The starting design is a 65-residue minibinder that lays its third strand alongside a strand of the target, a YtkA-like domain-containing protein from Chloroflexota. All structures and binding effects described here are computed, and none has been measured.

Target sequence: MTMDLFFPEDLTPRAAPEETRITELHAEPHPDRSRVRVNMEITPFQTRPYVDITLTDADGNEIATTSFVEPMTWKLEFTLHIRGKADPAGAYRLEARLYYPEGPAAEPVSYEFEIPKAE

Starting binder sequence: GDYEYIFIFYDEDNNEIEDYDTSGIDLEALKNAKSNIFEDSSGKRYYVIRIRQKDYIYYQVYPLQ

This is the structural model for those sequences.
């Protein structure tokens, strides 16, 4: 094999926008009960998508929103902080929406988790 | 809008750095960046998460390797 024949990709098939989906979404609360680590995976894509993410508490209050505009990778890990609550314990819902502004939009994906009471 | 903008810089262990030196960072450009990757005047790169919460917009800024 010569360097001229090397293909830069790892043989992972890439999906067109119409077939690009969020394939994994979950969150793990940190033991300090003030933050949550989010893991999101997206179908390996031909075109970088947009992703809007919203975190809500059990009462429906919006805790945080964030967006990824044309991410460079399809595996994303980031932290959301629970701010503005004296007691963060309770149930939460994470919702992610993948779309292309002038193109298709995938169905939203959600993940529910709890932050435990202090011990 | 009527948001208050808060910039929080983190070290490589995800601890908040108090009094981070932003002299090389164009904070207005960071507020308007469309990408989660931002580069300062020295070429240092950061991963930036923009979070809206109530009347605040937080920019959580992490060093990028």
């Amino acid at each position: 094999m010569t360097m001229d024949l090397f293909f830069p990709e790892d043989l992972t098939p890439r999906a067109a926008p119409e077939e690009t989906r969020i394939t994994e979404l979950h969150a793990e609360p940190h033991p300090d009960r003030s933050r949550v680590r989010v893991n999101m995976e997206i179908t390996p894509f031909q075109t970088r998508p947009y992703v809007d993410i919203t975190l809500t508490d059990a009462d429906g209050n919006e805790i945080a929103t964030t967006s990824f505009v044309e991410p460079m990778t399809w595996k994303l890990e980031f932290t959301l902080h629970i701010r503005g609550k004296a007691d963060p314990a309770g149930a939460y819902r994470l919702e992610a929406r993948l779309y292309y502004p002038e193109g298709p939009a995938a169905e939203p994906v959600s993940y529910e988790f709890e932050i435990p009471k202090a011990e | 809008g009527d948001y208050e903008y808060i910039f929080i810089f983190y070290d490589e262990d995800n601890n908040e750095i108090e009094d981070y030196d932003t002299s090389g960072i164009d904070l207005e450009a960071l507020k308007n960046a469309k990408s989660n990757i931002f580069e300062d005047s020295s070429g240092k790169r950061y991963y930036v998460i923009r979070i809206r919460q109530k009347d605040y917009i937080y920019y959580q800024v992490y060093p990028l390797q």

Binder Arg50 and Arg52 make backbone hydrogen bonds to target Thr66 and Thr65, respectively, and Arg52 also forms a salt bridge with target Glu62. At one end of this pairing, binder Asn36 and Ile49 rest against target Phe68, while in the middle binder Ile51 meets target Leu80. At the other end, binder Gln53 and Tyr58 lie against target Arg83. From the binder's fourth strand, Gln60 hydrogen bonds to the backbone of target Thr79. Each step makes substitutions in the incumbent, the best binder so far, and is judged against it.

The first step combines p.Lys34Arg, p.Gln53Lys and p.Gln60Arg, and is predicted to weaken binding. The variant cannot be placed reliably on the target, so its contacts are unknown. Both glutamines become cations in the neighbourhood of target Arg83, which makes charge repulsion a plausible cause.

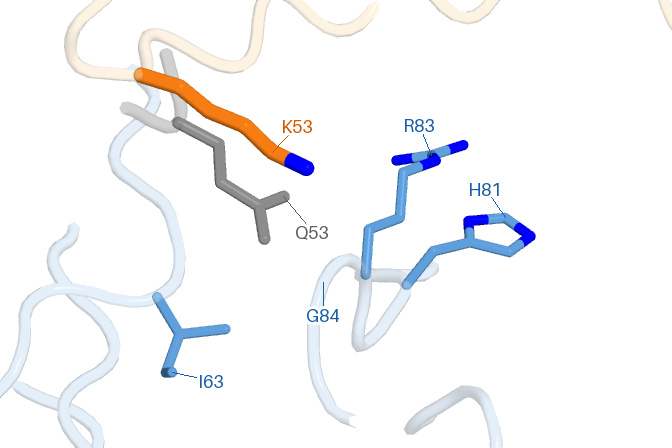
The p.Gln53Lys variant is laid onto the earlier pose, with the old side chain gray, the new one orange, and target Ile63, His81, Arg83 and Gly84 blue. The close-ups each come from a single predicted structure, whose polar contacts are dashed; only those that persist from model to model count as bonds in the text.

Next come p.Ile49Leu, p.Arg52Gln and p.Gln60Asn, together predicted to be neutral. Leu49 reaches target Thr66 and Phe78 as well as Phe68, and Asn60 keeps the bond to target Thr79. Gln52 preserves the strand pairing but gives up the salt bridge. Binder Asn14 and Asn36 also pick up target Glu77 and Val69, respectively, so gains and losses may cancel.

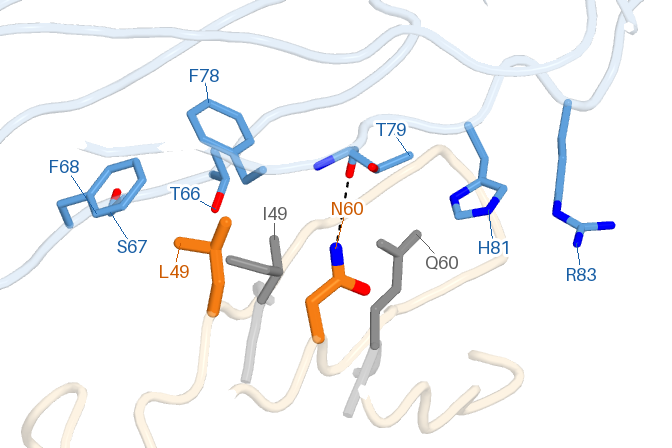
The substitutions p.Ile49Leu and p.Gln60Asn are shown with target Thr66, Phe68, Phe78 and Thr79.

Pairing p.Asn14Ser with p.Tyr58Phe is predicted to leave binding about the same. In its binder loop, Ser14 only grazes target Arg35 and Arg37, much as asparagine grazes Arg35. Phe58 still lies against target Arg83, suggesting that this contact does not need the tyrosine hydroxyl.

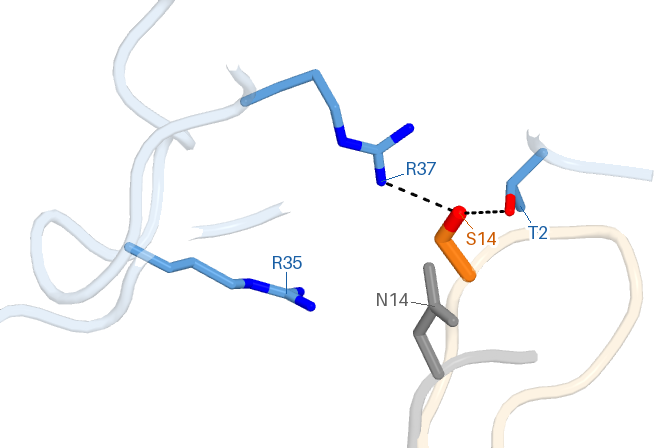
The site of p.Asn14Ser appears with target Thr2, Arg35 and Arg37.

The combination of p.Ile49Ser, p.Arg50Pro and p.Gln60Tyr is predicted to be deleterious, and yields no trustworthy model of the complex. Serine offers little nonpolar surface to target Phe68, and proline removes a backbone NH from the pairing strand. Either could contribute, as could the added bulk at binder position 60.

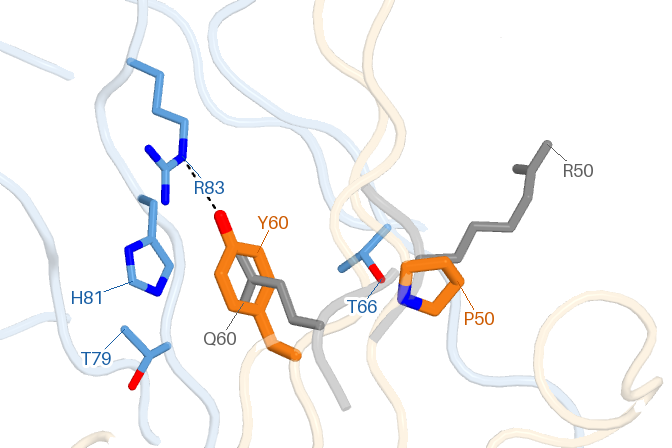
Here p.Gln60Tyr and p.Arg50Pro are drawn with target Thr66, Thr79, His81 and Arg83.

On its own, p.Lys34Ile is predicted to be neutral. Isoleucine settles against target Val69, which lysine only brushes, but this hydrophobic contact from a loop apparently adds little. The starting design remains the incumbent.

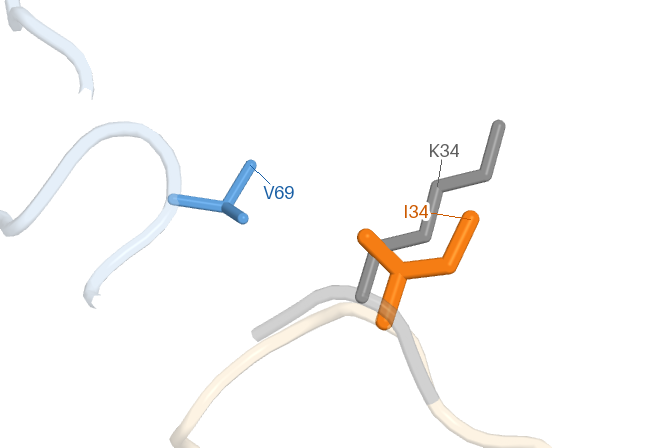
The substitution p.Lys34Ile is shown beside target Val69.

The following step brings p.Asn14Ser, p.Ile49Leu and p.Gln60Asp, and is predicted to strengthen binding greatly. Asp60 trades the bond to target Thr79 for a salt bridge with target Arg83. Leu49 contacts target Phe78 as well as Phe68, and Ser14 makes a backbone hydrogen bond to target Arg35. The binder shifts, so that its Tyr62 bonds to target His81 and its Ile51 leaves target Leu80.

Aspartate is the tempting explanation, since it complements the arginine's charge and the other substitutions have appeared in neutral combinations, but this step does not isolate it. All three carry forward into the new incumbent.

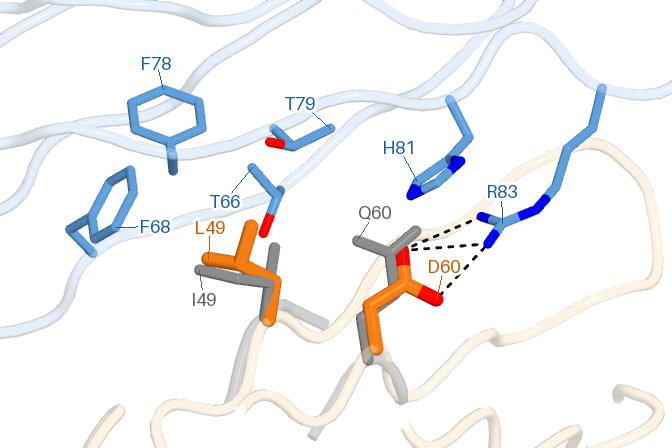
Target Phe68, Phe78, Thr79, His81 and Arg83 accompany p.Ile49Leu and p.Gln60Asp.

On this background, p.Asn36Met, p.Tyr58Phe and p.Asp60Gln are predicted to be strongly deleterious. No dependable pose emerges. Glutamine cannot supply the charge that pairs with target Arg83, a likely cost, although replacing binder Asn36 next to target Phe68 may also matter.

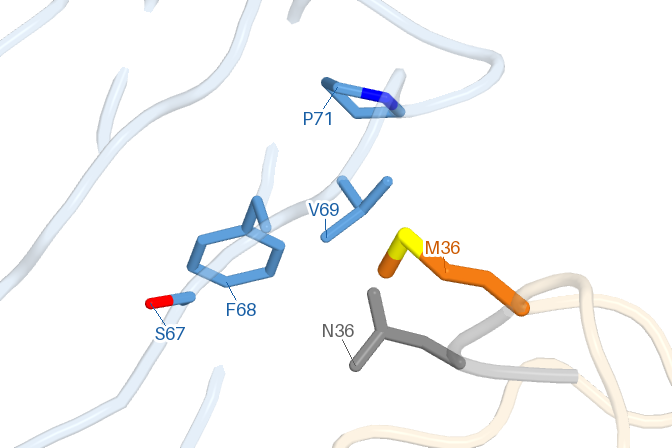
The site of p.Asn36Met is shown with target Ser67, Phe68, Val69 and Pro71.

Together, p.Leu49Phe and p.Tyr58Lys are predicted to weaken binding sharply, again leaving the binder's placement uncertain. Phenylalanine may be too large for the space leucine occupies against target Phe68 and Phe78. Lysine, meanwhile, puts a positive charge where an aromatic ring lay against target Arg83.

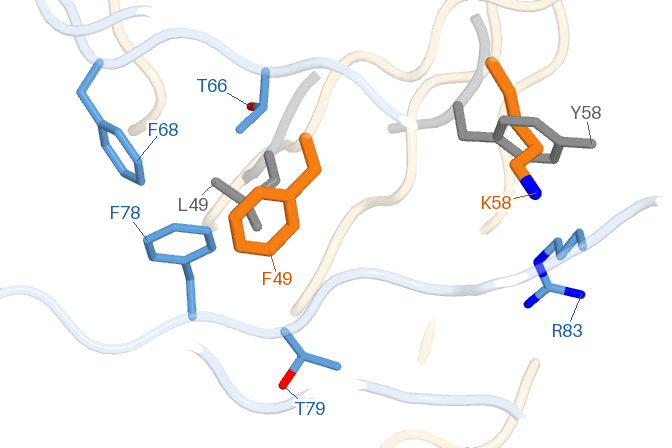
This view shows p.Leu49Phe and p.Tyr58Lys with target Phe68, Phe78 and Arg83.

With p.Leu49Ile and p.Asp60Ser, binding is predicted to weaken greatly. Ile49 still touches both target phenylalanines, whereas Ser60 loses the salt bridge and finds no lasting partner. The pose moves: binder Tyr10 loses target His81 and Arg83, and binder Ser14 loses its bond to target Arg35. New contacts from binder Glu16, Tyr47 and Ile51 to target Arg35, Phe68 and Leu80, respectively, do not compensate. The pattern again implicates the aspartate, without proving it.

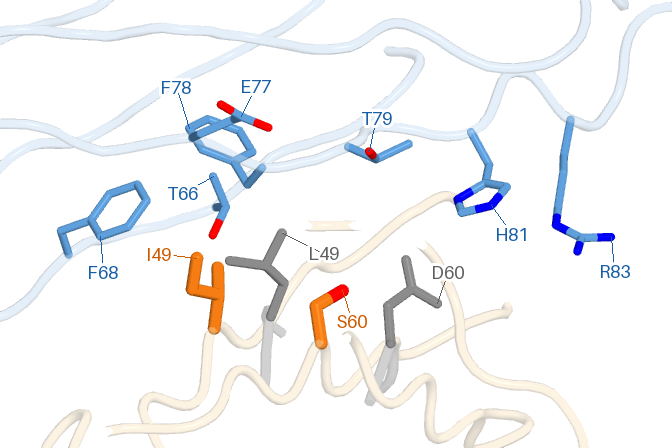
The substitutions p.Leu49Ile and p.Asp60Ser appear with target Phe68, Phe78, Thr79 and Arg83.

A step comprising p.Asp13Ser, p.Asn36Gln and p.Arg52Tyr is predicted to be neutral. Ser13 gains a backbone hydrogen bond to target Arg37, and Gln36 exchanges packing against target Phe68 for bonds to the backbone of target Ser67 and Val69. Tyr52 keeps the main-chain bond to target Thr65, which needs no particular side-chain group. As the pose shifts, binder Tyr10 and Ser14 also change partners, with no evident net gain.

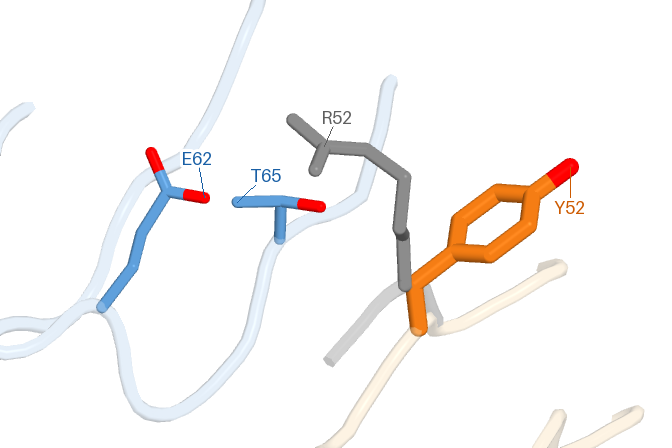
Target Glu62 and Thr65 are drawn beside p.Arg52Tyr.

The single substitution p.Gln53Phe is predicted to be beneficial. Glutamine lies against target Ile63 and Arg83 and hydrogen bonds to their backbones. Phenylalanine gives up those bonds, keeps the packing and extends it to target Gly84. Presumably, covering this patch with a broad nonpolar ring is worth more than polar bonds that water can also supply. Phe53 joins the incumbent.

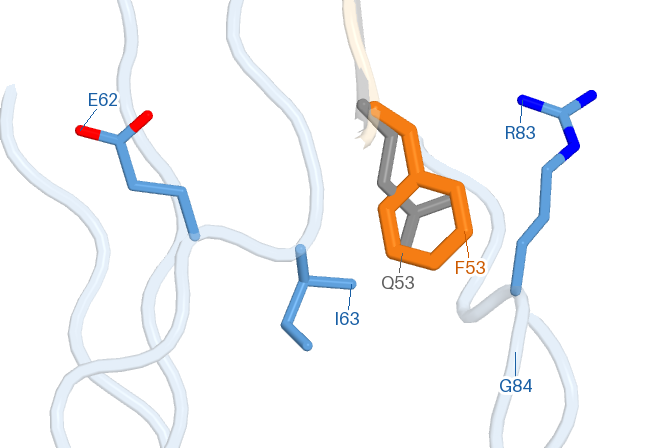
The substitution p.Gln53Phe is shown among target Glu62, Ile63, Arg83 and Gly84.

Introducing p.Lys34Met with p.Tyr62Asp is predicted to be highly deleterious, and the complex cannot be modelled with confidence. Binder Lys34 hardly engages the target, and its position has already tolerated isoleucine. Suspicion therefore falls on binder position 62, where a short aspartate would probably fail to reach target His81 as tyrosine does.

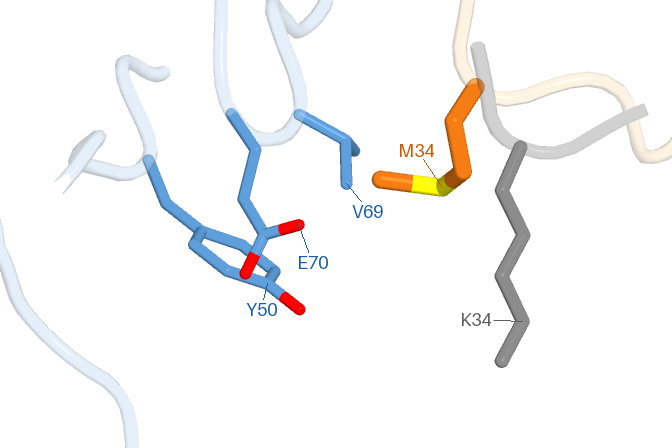
The p.Lys34Met variant is overlaid on the earlier pose, with target Tyr50, Val69 and Glu70.

The pair p.Ser14Glu and p.Ile51Val is predicted to strengthen binding. Glu14 retains the backbone bond to target Arg35, while its longer, acidic side chain adds a salt bridge to target Arg37 and a hydrogen bond to target Thr79. The smaller Val51 stays against target Ala64 but loses target Thr66. The contacts point toward glutamate as the source of the gain, though the two effects are not separated. Both substitutions are carried forward.

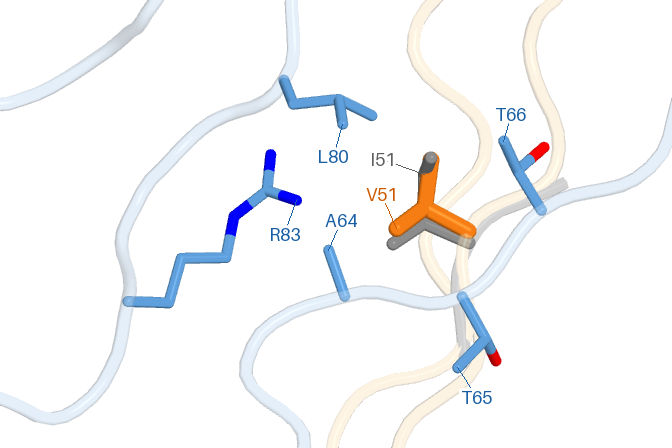
The site of p.Ile51Val appears with target Ala64, Thr65, Thr66 and Leu80.

Changing consecutive residues through p.Leu49Pro, p.Arg50Tyr and p.Arg52Lys is predicted to weaken binding severely. There is no reliable pose to inspect. Proline could distort the binder's pairing strand while removing leucine's packing against target Phe68 and Phe78, but the other substitutions may share the blame.

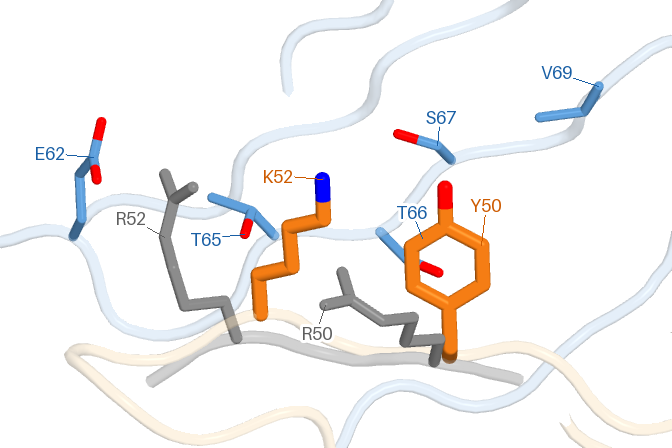
Here p.Arg52Lys and p.Arg50Tyr are shown with target Glu62, Thr65, Thr66 and Ser67.

Taken alone, p.Phe53Lys is predicted to be deleterious. Lysine still lies along target Ile63 and Arg83 but no longer covers Gly84. A narrow, flexible side chain with the same charge as the neighbouring arginine seems a poorer match for this patch than a flat, neutral ring.

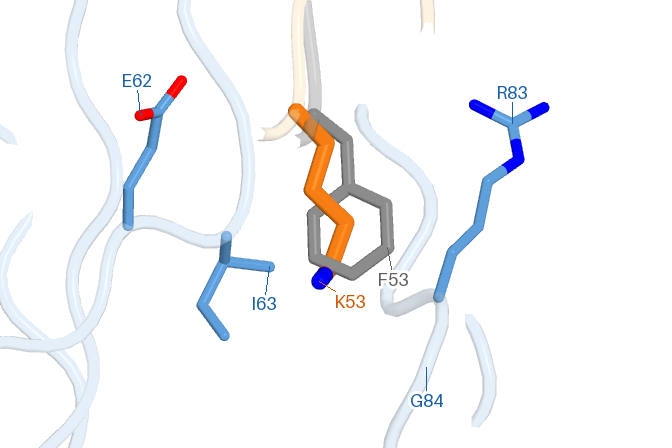
Target Glu62, Ile63, Arg83 and Gly84 are drawn around p.Phe53Lys.

For p.Tyr47Asn, p.Arg50Pro and p.Phe53Gln, the prediction is much weaker binding. Asn47 loses a glancing contact with target Phe68, and binder Asn36 also leaves that ring, while binder Val51 gains target Leu80. Gln53 hydrogen bonds to target Ile63, His81 and Arg83 but loses the packing against Gly84. Pro50 retains a backbone bond to target Thr66, presumably through its carbonyl, so simple loss of that contact cannot explain the result. Poorer packing at both ends of the strand may contribute.

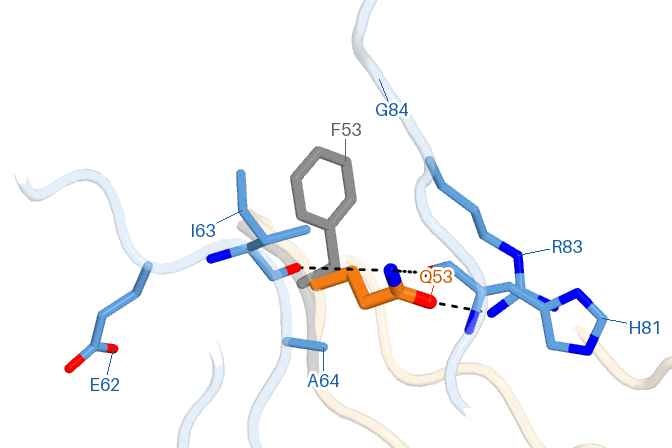
The substitution p.Phe53Gln is shown with target Ile63, Ala64, His81, Arg83 and Gly84.

The set p.Tyr47Phe, p.Val51Ile and p.Phe53Gln is predicted to be neutral. Phe47 engages target Phe68 and Phe78, where tyrosine only skims the former. Ile51 regains target Thr66, and Gln53 restores its bonds to the backbone of target Ile63 and Arg83. Since phenylalanine outperforms glutamine when position 53 is changed alone, the extra packing may be offsetting its loss here. The incumbent stays.

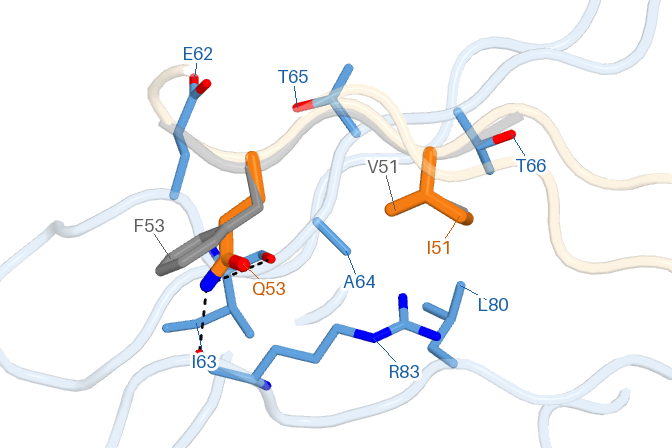
This view shows p.Phe53Gln and p.Val51Ile with target Ile63, Ala64, Thr66 and Arg83.

Combining p.Tyr47Trp, p.Leu49Gly and p.Arg50Tyr is predicted to be strongly deleterious. Trp47 rests on target Phe68, but Gly49 has no side chain to offer either target phenylalanine, and Tyr50 loses the backbone bond to target Thr66. Binder Ser35 and Asn36 gain bonds to the backbone of target Val69 and Ser67, respectively. These peripheral additions apparently cannot replace the contacts lost from the pairing strand.

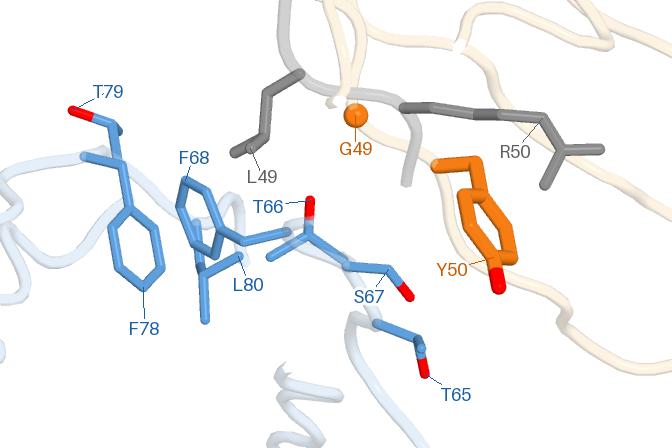
The substitutions p.Arg50Tyr and p.Leu49Gly appear with target Thr65, Thr66, Phe68 and Phe78.

The best design overall is thus the incumbent established by p.Ser14Glu and p.Ile51Val. Relative to the start it carries p.Asn14Glu, p.Ile49Leu, p.Ile51Val, p.Gln53Phe and p.Gln60Asp. It is predicted to bind far better, and its interface is modelled with confidence.

Final binder sequence: GDYEYIFIFYDEDENEIEDYDTSGIDLEALKNAKSNIFEDSSGKRYYVLRVRFKDYIYYDVYPLQ

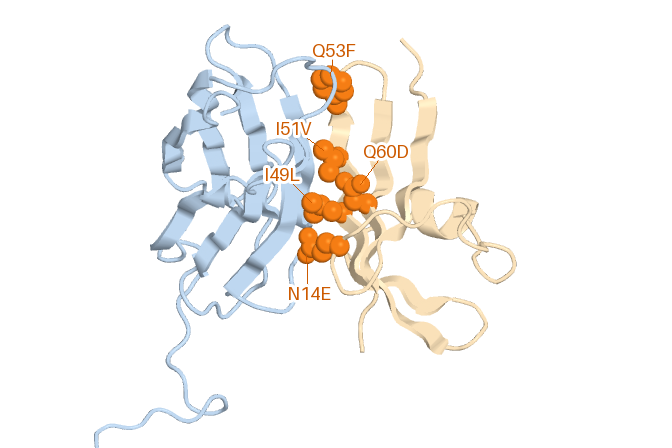
The whole final complex is shown with the target pale blue, the binder pale orange, and side chains that differ from the start as orange spheres.

For this target, the predictions favor a binder strand that pairs with target Thr65 and Thr66 through binder positions 52 and 50, with nonpolar side chains alongside. Leucine at 49 suits target Phe68 and Phe78, valine or isoleucine at 51 covers target Ala64, and phenylalanine at 53 covers target Ile63, Arg83 and Gly84. That phenylalanine is the only gain isolated by a single substitution. Binder positions 34 and 52 appear more permissive.

Around this strand, the predictions favor acidic side chains facing the target's arginines, with binder Asp60 opposite target Arg83 and binder Glu14 opposite target Arg37. They also support keeping an aromatic ring at binder position 58 against target Arg83, and binder Tyr10 and Tyr62 within hydrogen-bonding reach of target His81. The changes to avoid, mostly inferred from combined substitutions, are positive charges at binder positions 53, 58 and 60, proline in the pairing strand, a very small or aromatic residue at 49, and removal of the binder's Asp60 or Tyr62.